The target is AmpD, a 1,6-anhydro-N-acetylmuramyl-L-alanine amidase from Pseudomonadota that helps recycle cell wall fragments.

Target sequence: MPIDQGWLEGARRLVSPNQDVRPEGEISLLVLHSISLPPGQFSGDAIERLFTNRLDAEAHPYFAAISGLRVSAHLLIRRDGGCVQFVPFTARAWHAGRSWWRDGQRWRRALNDFSVGIELEGMR

The binder is a nanobody, starting from this sequence: QVQLQESGGGSVQPGGSLTLSCAASGYTDSIYAVGWFRQAPGKENEGVAAINFRDGKTTYADSVKGRFTISRDNAKDTVYLRMNSLKPEDTAIYYCASLSVDDDTNSLDDYWGQGTQVTVSS

In silico complex, binder last:
């Protein structure tokens, strides 16, 4: 799939406010996450609402508990194969915060700065 | 990486009580929230109760308000669901699930237990 200014042409674009500037511009790591929201449910748009700060706190007790959360990923791949892009690959998404990565002989932190985050709709 | 283990399920008469436990292990400092969910045969997964680990606030589904209490024992990284006045419609497999978040920048992963059966019948 072609990429145009950091956006996949084949993905549905749903811009997230939960992004900022990559401090160094480096993109050298791919991070895969799994998610379902509510946990165990694979229909509806709750993940999209979470990543765009539109989660309905009254729709589910779990949503009320997490409605203050400000997170994103670059891509969501749904169980039906649908692909949603929230953040251009050139920008920093908020998916891996204080996480660590070993680059050969050293540890790197702040994976958001240099990675692309992909959420796969599914259970562990 | 967080692991969750449910326990405490079983069979009980209507009006009875059970307490479920969700024991968390691994990188539990990252846990932002824990929820209890249930799946009855032929029904969709239903959220039951949740607790926010940052401020301790609890939330409940209307169907269980006043009967169920979610709580946390910080010393054991264990979340409890105390279920009182149980009804046949509470029969389900109960699951706990957690959401983990970094302190500063909000990374997101969910984790699940395997489920524990609760059966309420006369």
């Amino acid at each position: 799939m072609p990429i145009d200014q950091g956006w996949l042409e084949g993905a549905r674009r749903l811009v997230s406010p939960n992004q900022d500037v990559r401090p160094e511009g480096e993109i050298s790591l791919l991070v895969l996450h799994s998610i379902s929201l509510p946990p165990g449910q694979f229909s509806g748009d709750a993940i999209e609402r979470l990543f765009t700060n539109r989660l309905d706190a009254e729709a589910h007790p779990y949503f009320a508990a997490i409605s203050g959360l400000r997170v994103s990923a670059h891509l969501l791949i749904r169980r039906d194969g649908g692909c949603v892009q929230f953040v251009p690959f050139t920008a920093r998404a908020w998916h891996a915060g204080r996480s660590w990565w070993r680059d050969g002989q050293r540890w790197r932190r702040a994976l958001n700065d240099f990675s692309v985050g992909i959420e796969l709709e599914g259970m562990r | 990486q967080v692991q969750l283990q449910e326990s405490g399920g079983g069979s009980v008469q209507p009006g009875g009580s059970l307490t479920l436990s969700c024991a968390a292990s691994g990188y539990t400092d990252s846990i932002y929230a824990v929820g209890w969910f249930r799946q009855a045969p032929g029904k969709e997964n239903e959220g039951v109760a949740a607790i926010n680990f940052r401020d301790g606030k609890t939330t409940y589904a209307d169907s269980v308000k006043g009967r169920f209490t979610i709580s946390r024992d910080n010393a054991k990284d264990t979340v409890y669901l105390r279920m009182n006045s149980l009804k046949p419609e509470d029969t389900a497999i109960y699951y706990c699930a957690s959401l983990s978040v970094d302190d500063d920048t909000n990374s997101l992963d969910d984790y699940w237990g395997q489920g524990t059966q609760v059966t309420v019948s006369s």

The site spans the target's loop from Ser36 to Gln41, a partly helical stretch from His60 to Val71, and a loop from Arg92 to Ser99. Numbering is sequential along each chain, not an antibody scheme. Mutations are always in the nanobody, and the residues they touch are the target's. Every structure and binding outcome here comes from prediction, not measurement.

What happens with D102N and S107R, both in CDR3? Asp102 grazes the target's Ala96 and Ser99, and Ser107 rests on His95. The design ranks lower than the start. No reliable pose emerges, so neither mutation can be blamed from its contacts.

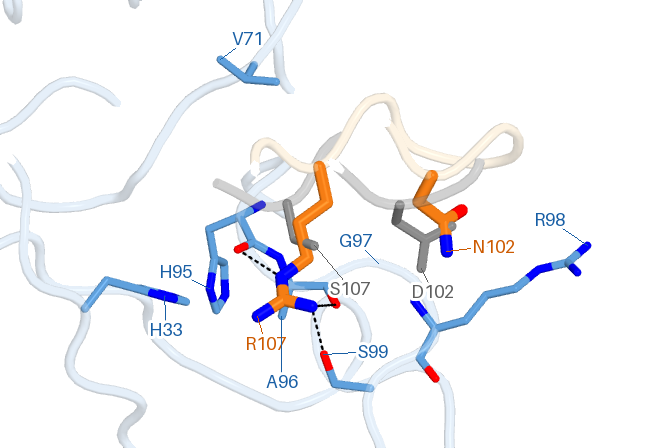
S107R and D102N near target His95, Ala96 and Ser99, with old side chains gray, new ones orange and target residues blue. In every panel, a dashed line is a polar contact in that particular model; some don't hold up in repeat predictions, and the text doesn't count them.

How do T105R and N106G fare in the same loop? Thr105 only brushes the target's Gly97, Arg98 and Asn112, and Asn106 is similarly loose near Trp94 and His95. Predicted binding improves, making this the best design so far. Arg105 lies on Trp94 and forms a salt bridge with Asp20, despite the like charge of nearby Arg92. Its backbone hydrogen-bonds to Gly97 and Asn112, and that of Gly106 to Ala96. Together, a long side chain and a flexible glycine probably let the loops fit closely.

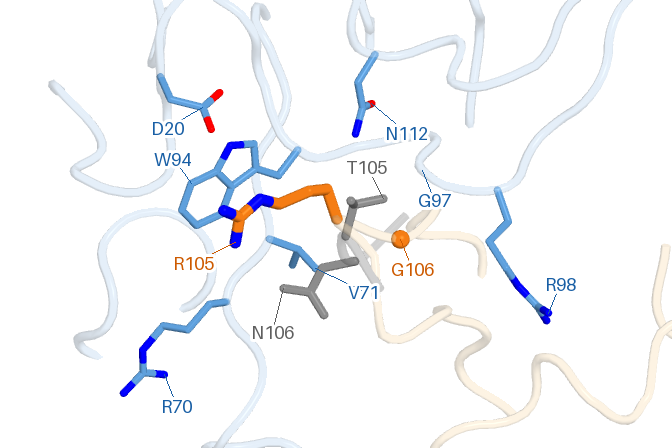
T105R and N106G with target Asp20, Trp94, Gly97 and Asn112.

What does D110Q do alone? Asp110, in CDR3, hydrogen-bonds to both the side chain and backbone of the target's Ser36. The modelled interaction gets stronger, and the mutation is carried forward. Gln110 keeps the backbone bond and packs against Pro39, while the binder's Asp102 gains a bond to Ser99. A longer, neutral side chain may better suit this uncharged patch.

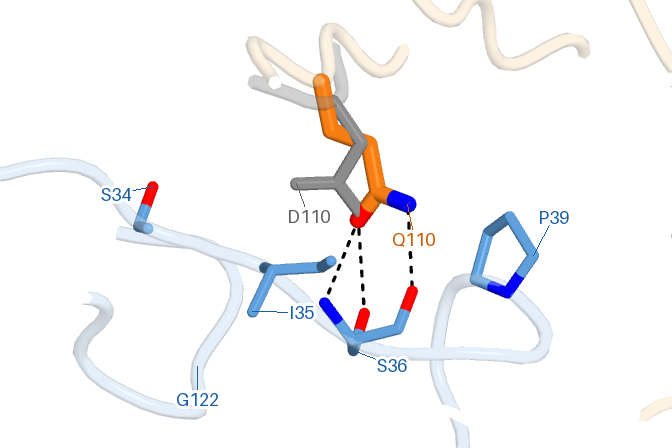
D110Q with target Ile35, Ser36 and Pro39.

Now, what of L99P and G106R in CDR3? Leu99 covers the target's Ile66 and Leu69, while Gly106 lies lightly along Trp94 to Gly97. This design ranks far lower. Pro99 keeps the hydrophobic contacts and adds Tyr62, but Arg106 takes the place against Trp94 that the binder's Arg105 loses. That suggests the loop has slipped by a residue, though the proline may also strain it.

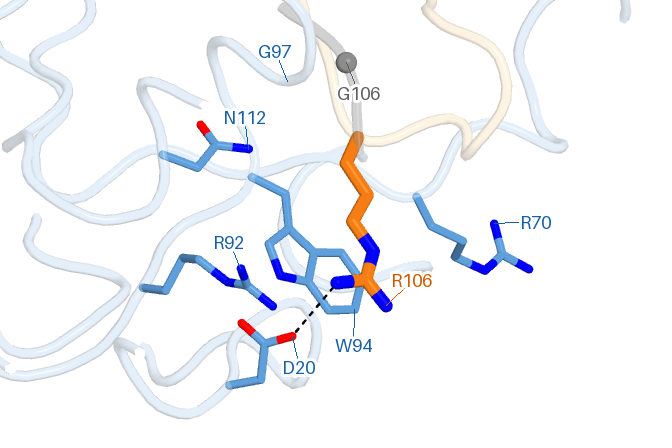
G106R with target Asp20, Arg92, Trp94 and Asn112.

Does T58A matter? Thr58, in CDR2, has no lasting contact with the target. Predicted binding is essentially unchanged, and the mutation is not kept. Ala58 makes no contact either, so this side chain seems to contribute little.

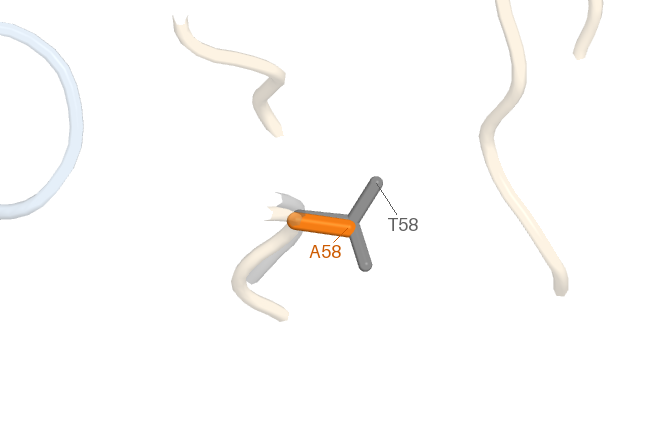
T58A, with no target residue close enough to draw.

What comes of D102E? Asp102 now packs on the target's Gly97 and Arg98 and hydrogen-bonds to the backbone of Arg98 and Ser99. The design ranks about the same and is set aside. Glu102 forms a salt bridge with Arg98 but gives up the backbone bonds, plausibly an even trade.

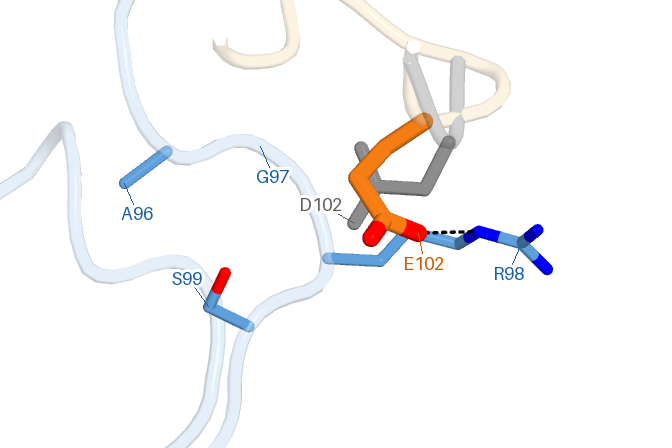
D102E with target Gly97, Arg98 and Ser99.

How about D103W, L108I and D109L, all in CDR3? Asp103 sits against the target's Gly97 and Arg98, and Asp109 hydrogen-bonds to His33. Leu108 touches Ile35, Leu50, Phe51 and Val71 and pairs its backbone with His95. The modelled interaction gets weaker. Trp103 finds no steady partner, Leu109 cannot replace the hydrogen bond, and Ile108 loses Leu50 and His95. Any of these losses could be responsible.

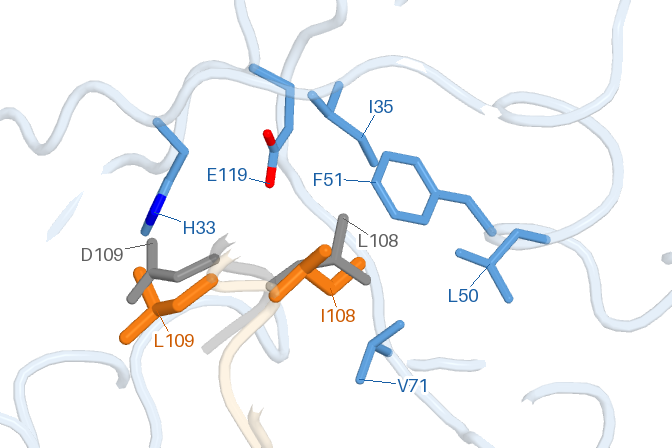
L108I and D109L with target His33, Ile35, Leu50, Phe51 and Val71.

Where do S98Y, D102Q and R105W take CDR3? Ser98 skims the target's Tyr62, Asp102 holds the loop around Arg98, and Arg105 lies on Trp94 with a backbone bond to Asn112. The ranking hardly moves, so the best design so far stands. Tyr98 adds no real contact and Gln102 loosens, while Trp105 packs on Arg92 and Trp94. Aromatic packing and relief of charge repulsion may offset the lost bonds.

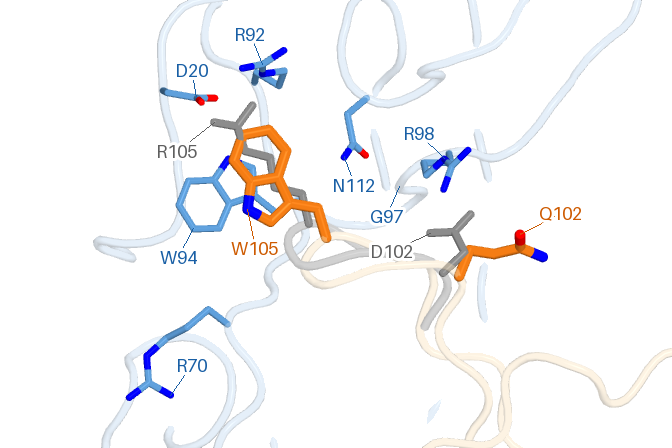
R105W and D102Q with target Arg92, Trp94 and Arg98.

What follows from K57S in CDR2, with V101I and S107P in CDR3? Lys57 has no steady partner, Val101 touches the target's Leu69, and Ser107 touches Ala96. The design ranks higher, and all three mutations are carried forward. Ser57 stays free, Ile101 and Pro107 keep the same partners, and the binder's Arg105 gains a backbone bond with Ala96. Proline may steady the loop and isoleucine may cover Leu69 better, but their effects cannot be separated.

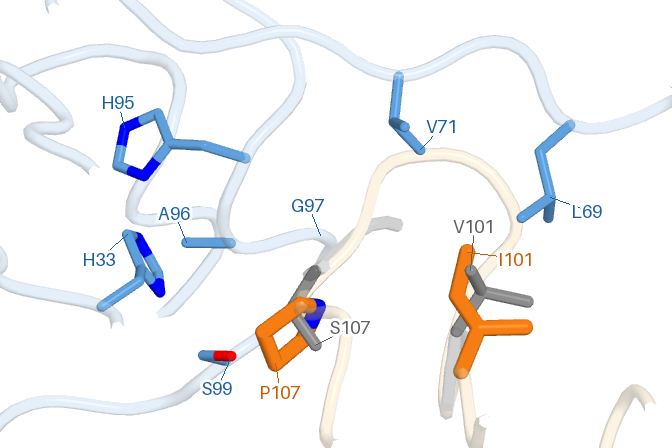
S107P and V101I with target Leu69, His95 and Ala96.

What difference do D104E and G106A make? In CDR3, Asp104 brushes the target's Arg70 and Val71, and Gly106 skirts Val71 and His95 to Gly97. Predicted binding is greatly reduced. The new residues still make only glancing contacts, but the binder's Arg105 loses its backbone bonds with His95 and Ala96. Both replacements of Gly106 appear in much weaker predictions, suggesting that the loop needs glycine here, although neither is tested alone.

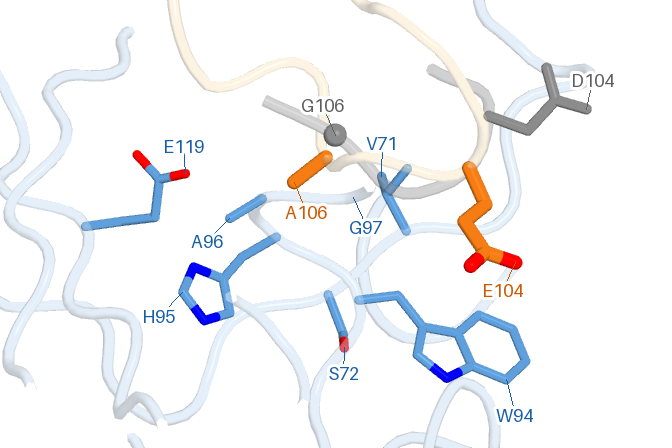
G106A and D104E with target Val71, Trp94, His95 and Ala96.

And D103E with R105W? Asp103 packs on the target's Gly97 and forms a salt bridge with Arg98. Arg105 contacts Asp20 and Trp94, and its backbone bonds to His95, Ala96, Gly97 and Asn112. The modelled interaction gets much weaker. Glu103 keeps the salt bridge but leaves Gly97, and Trp105 packs on Arg92 and Trp94 without those backbone bonds. Tryptophan was tolerated earlier, so perhaps there is now more backbone pairing to lose, or Glu103 shares the blame.

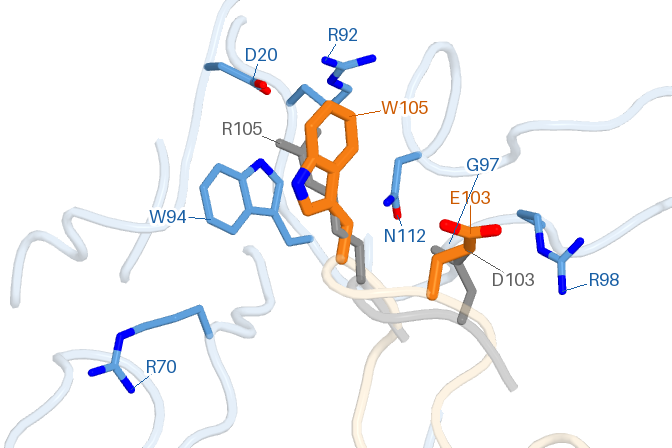
R105W and D103E with target Asp20, Arg92, Trp94 and Arg98.

What results from D55S and T59Y in CDR2, alongside D102E? Neither Asp55 nor, by now, Asp102 holds a steady contact. Thr59 touches the target's Pro61 and Ala64 and hydrogen-bonds to the Pro61 backbone. Predicted binding improves, and this becomes the best design so far. Tyr59 trades that bond for packing across Pro61, Ala64 and Ala65, and the binder's Ala50 also meets Pro61. With Ser55 and Glu102 making no lasting contact, the ring on this nonpolar helix surface is the likeliest cause.

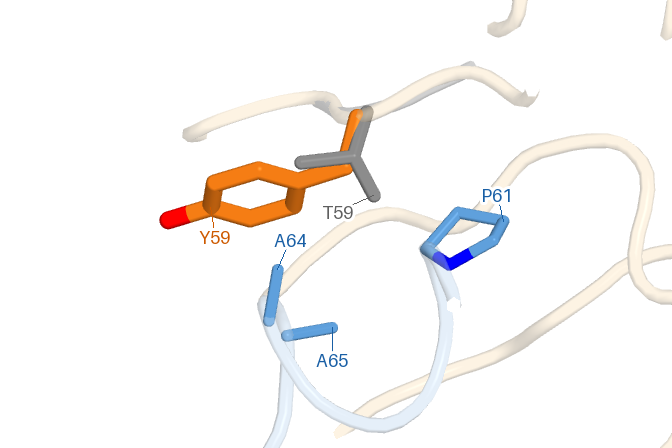
T59Y with target Pro61, Ala64 and Ala65.

How does the interface respond to Y32P in CDR1 and R105Y in CDR3? Tyr32 covers the target's Ile66 and Leu69, and Arg105 remains on Trp94, paired with the neighbouring backbone. The design falls far down the ranking. Pro32 scarcely reaches Leu69, and Tyr105 only grazes Arg98. The binder's Leu99 also leaves Ile66 and Leu69, and its Asp103 loses the salt bridge, suggesting that the whole pose has shifted.

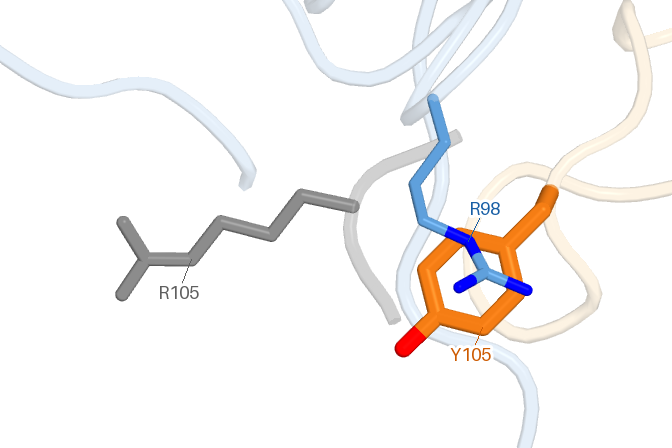
R105Y near target Arg98, with the old binder laid onto the new pose.

What if R105Y comes with S98T and P107I? Arg105 has the same contacts as before, Ser98 skims the target's Tyr62, and Pro107 rests on Ala96. Predicted binding is reduced. Thr98 changes little and Ile107 adds contact with His33, but Tyr105 sits loosely, without the backbone bonds. Losing that pairing probably matters, as may losing proline's rigidity.

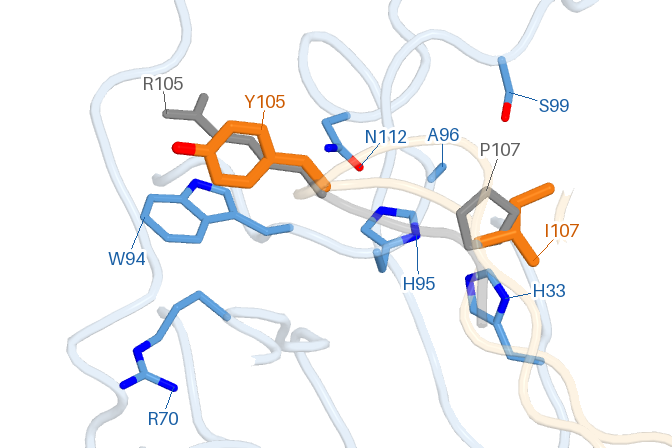
R105Y and P107I with target His33, Trp94, His95 and Ala96.

What do Y59T, R105K and Q110N bring? Tyr59 spans the target's Pro61, Ala64 and Ala65, Arg105 holds the Trp94 loop and Asn112, and Gln110 bonds to Ser36. The modelled interaction weakens sharply. Thr59 regains its bond to Pro61 but loses Ala65, Lys105 keeps the loop but loses Asn112, and Asn110 still bonds to Ser36. The binder's Leu99 and Leu108 both leave Leu69. Several small losses may add up, though the mutated residues' contacts hardly explain so large a drop.

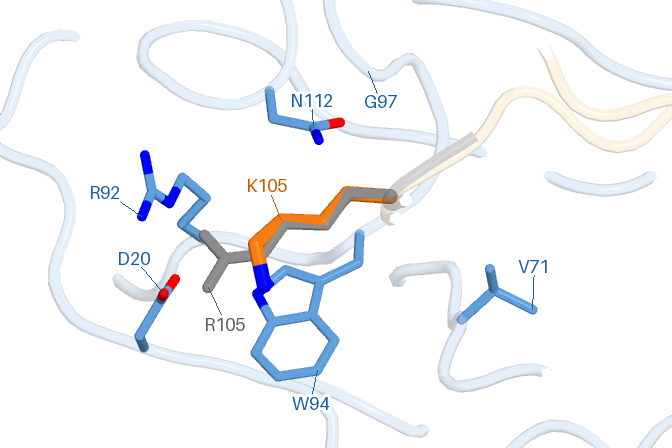
R105K with target Trp94, Gly97 and Asn112.

The best design overall carries D55S, K57S, T59Y, V101I, D102E, T105R, N106G, S107P and D110Q. It ranks far higher than the start, with a confidently predicted interface.

Final sequence: QVQLQESGGGSVQPGGSLTLSCAASGYTDSIYAVGWFRQAPGKENEGVAAINFRSGSTYYADSVKGRFTISRDNAKDTVYLRMNSLKPEDTAIYYCASLSIEDDRGPLDQYWGQGTQVTVSS

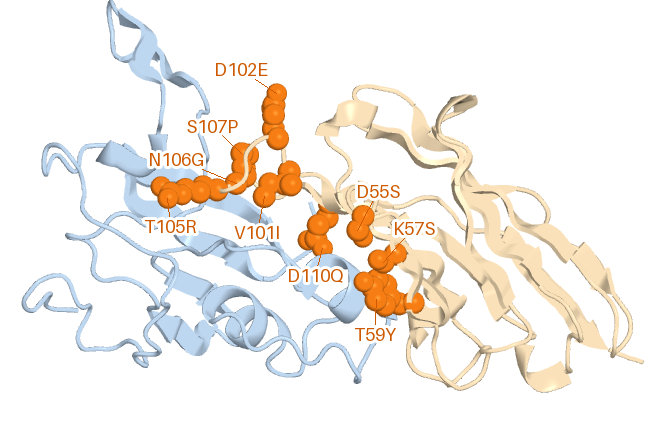
The final complex, with the target pale blue, the binder pale orange and side chains that differ from the start as orange spheres.

The predictions favor a binder that covers the target's nonpolar patches. Tyr59 lies over Pro61, Ala64 and Ala65, while Tyr32, Leu99, Ile101 and Leu108 gather on the patch formed by Ile66, Leu69 and Val71. The binder's Phe37 packs on Pro39, His60 and Tyr62, and its neutral Gln110 bonds to the Ser36 backbone.

They also favor close backbone pairing with the target's His95 to Gly97. The preferred CDR3 has Arg105 lying on Trp94, followed by glycine and proline, with Asp103 meeting the charge of the target's Arg98. Binder positions 58 and 102 appear more forgiving. The changes to avoid, though seen only in combinations, are a side chain at binder position 106, arginine at 107, proline at 32 or 99, hydrophobic replacements for the aspartates at 103 and 109, and substitutions at 105 that disturb the backbone pairing.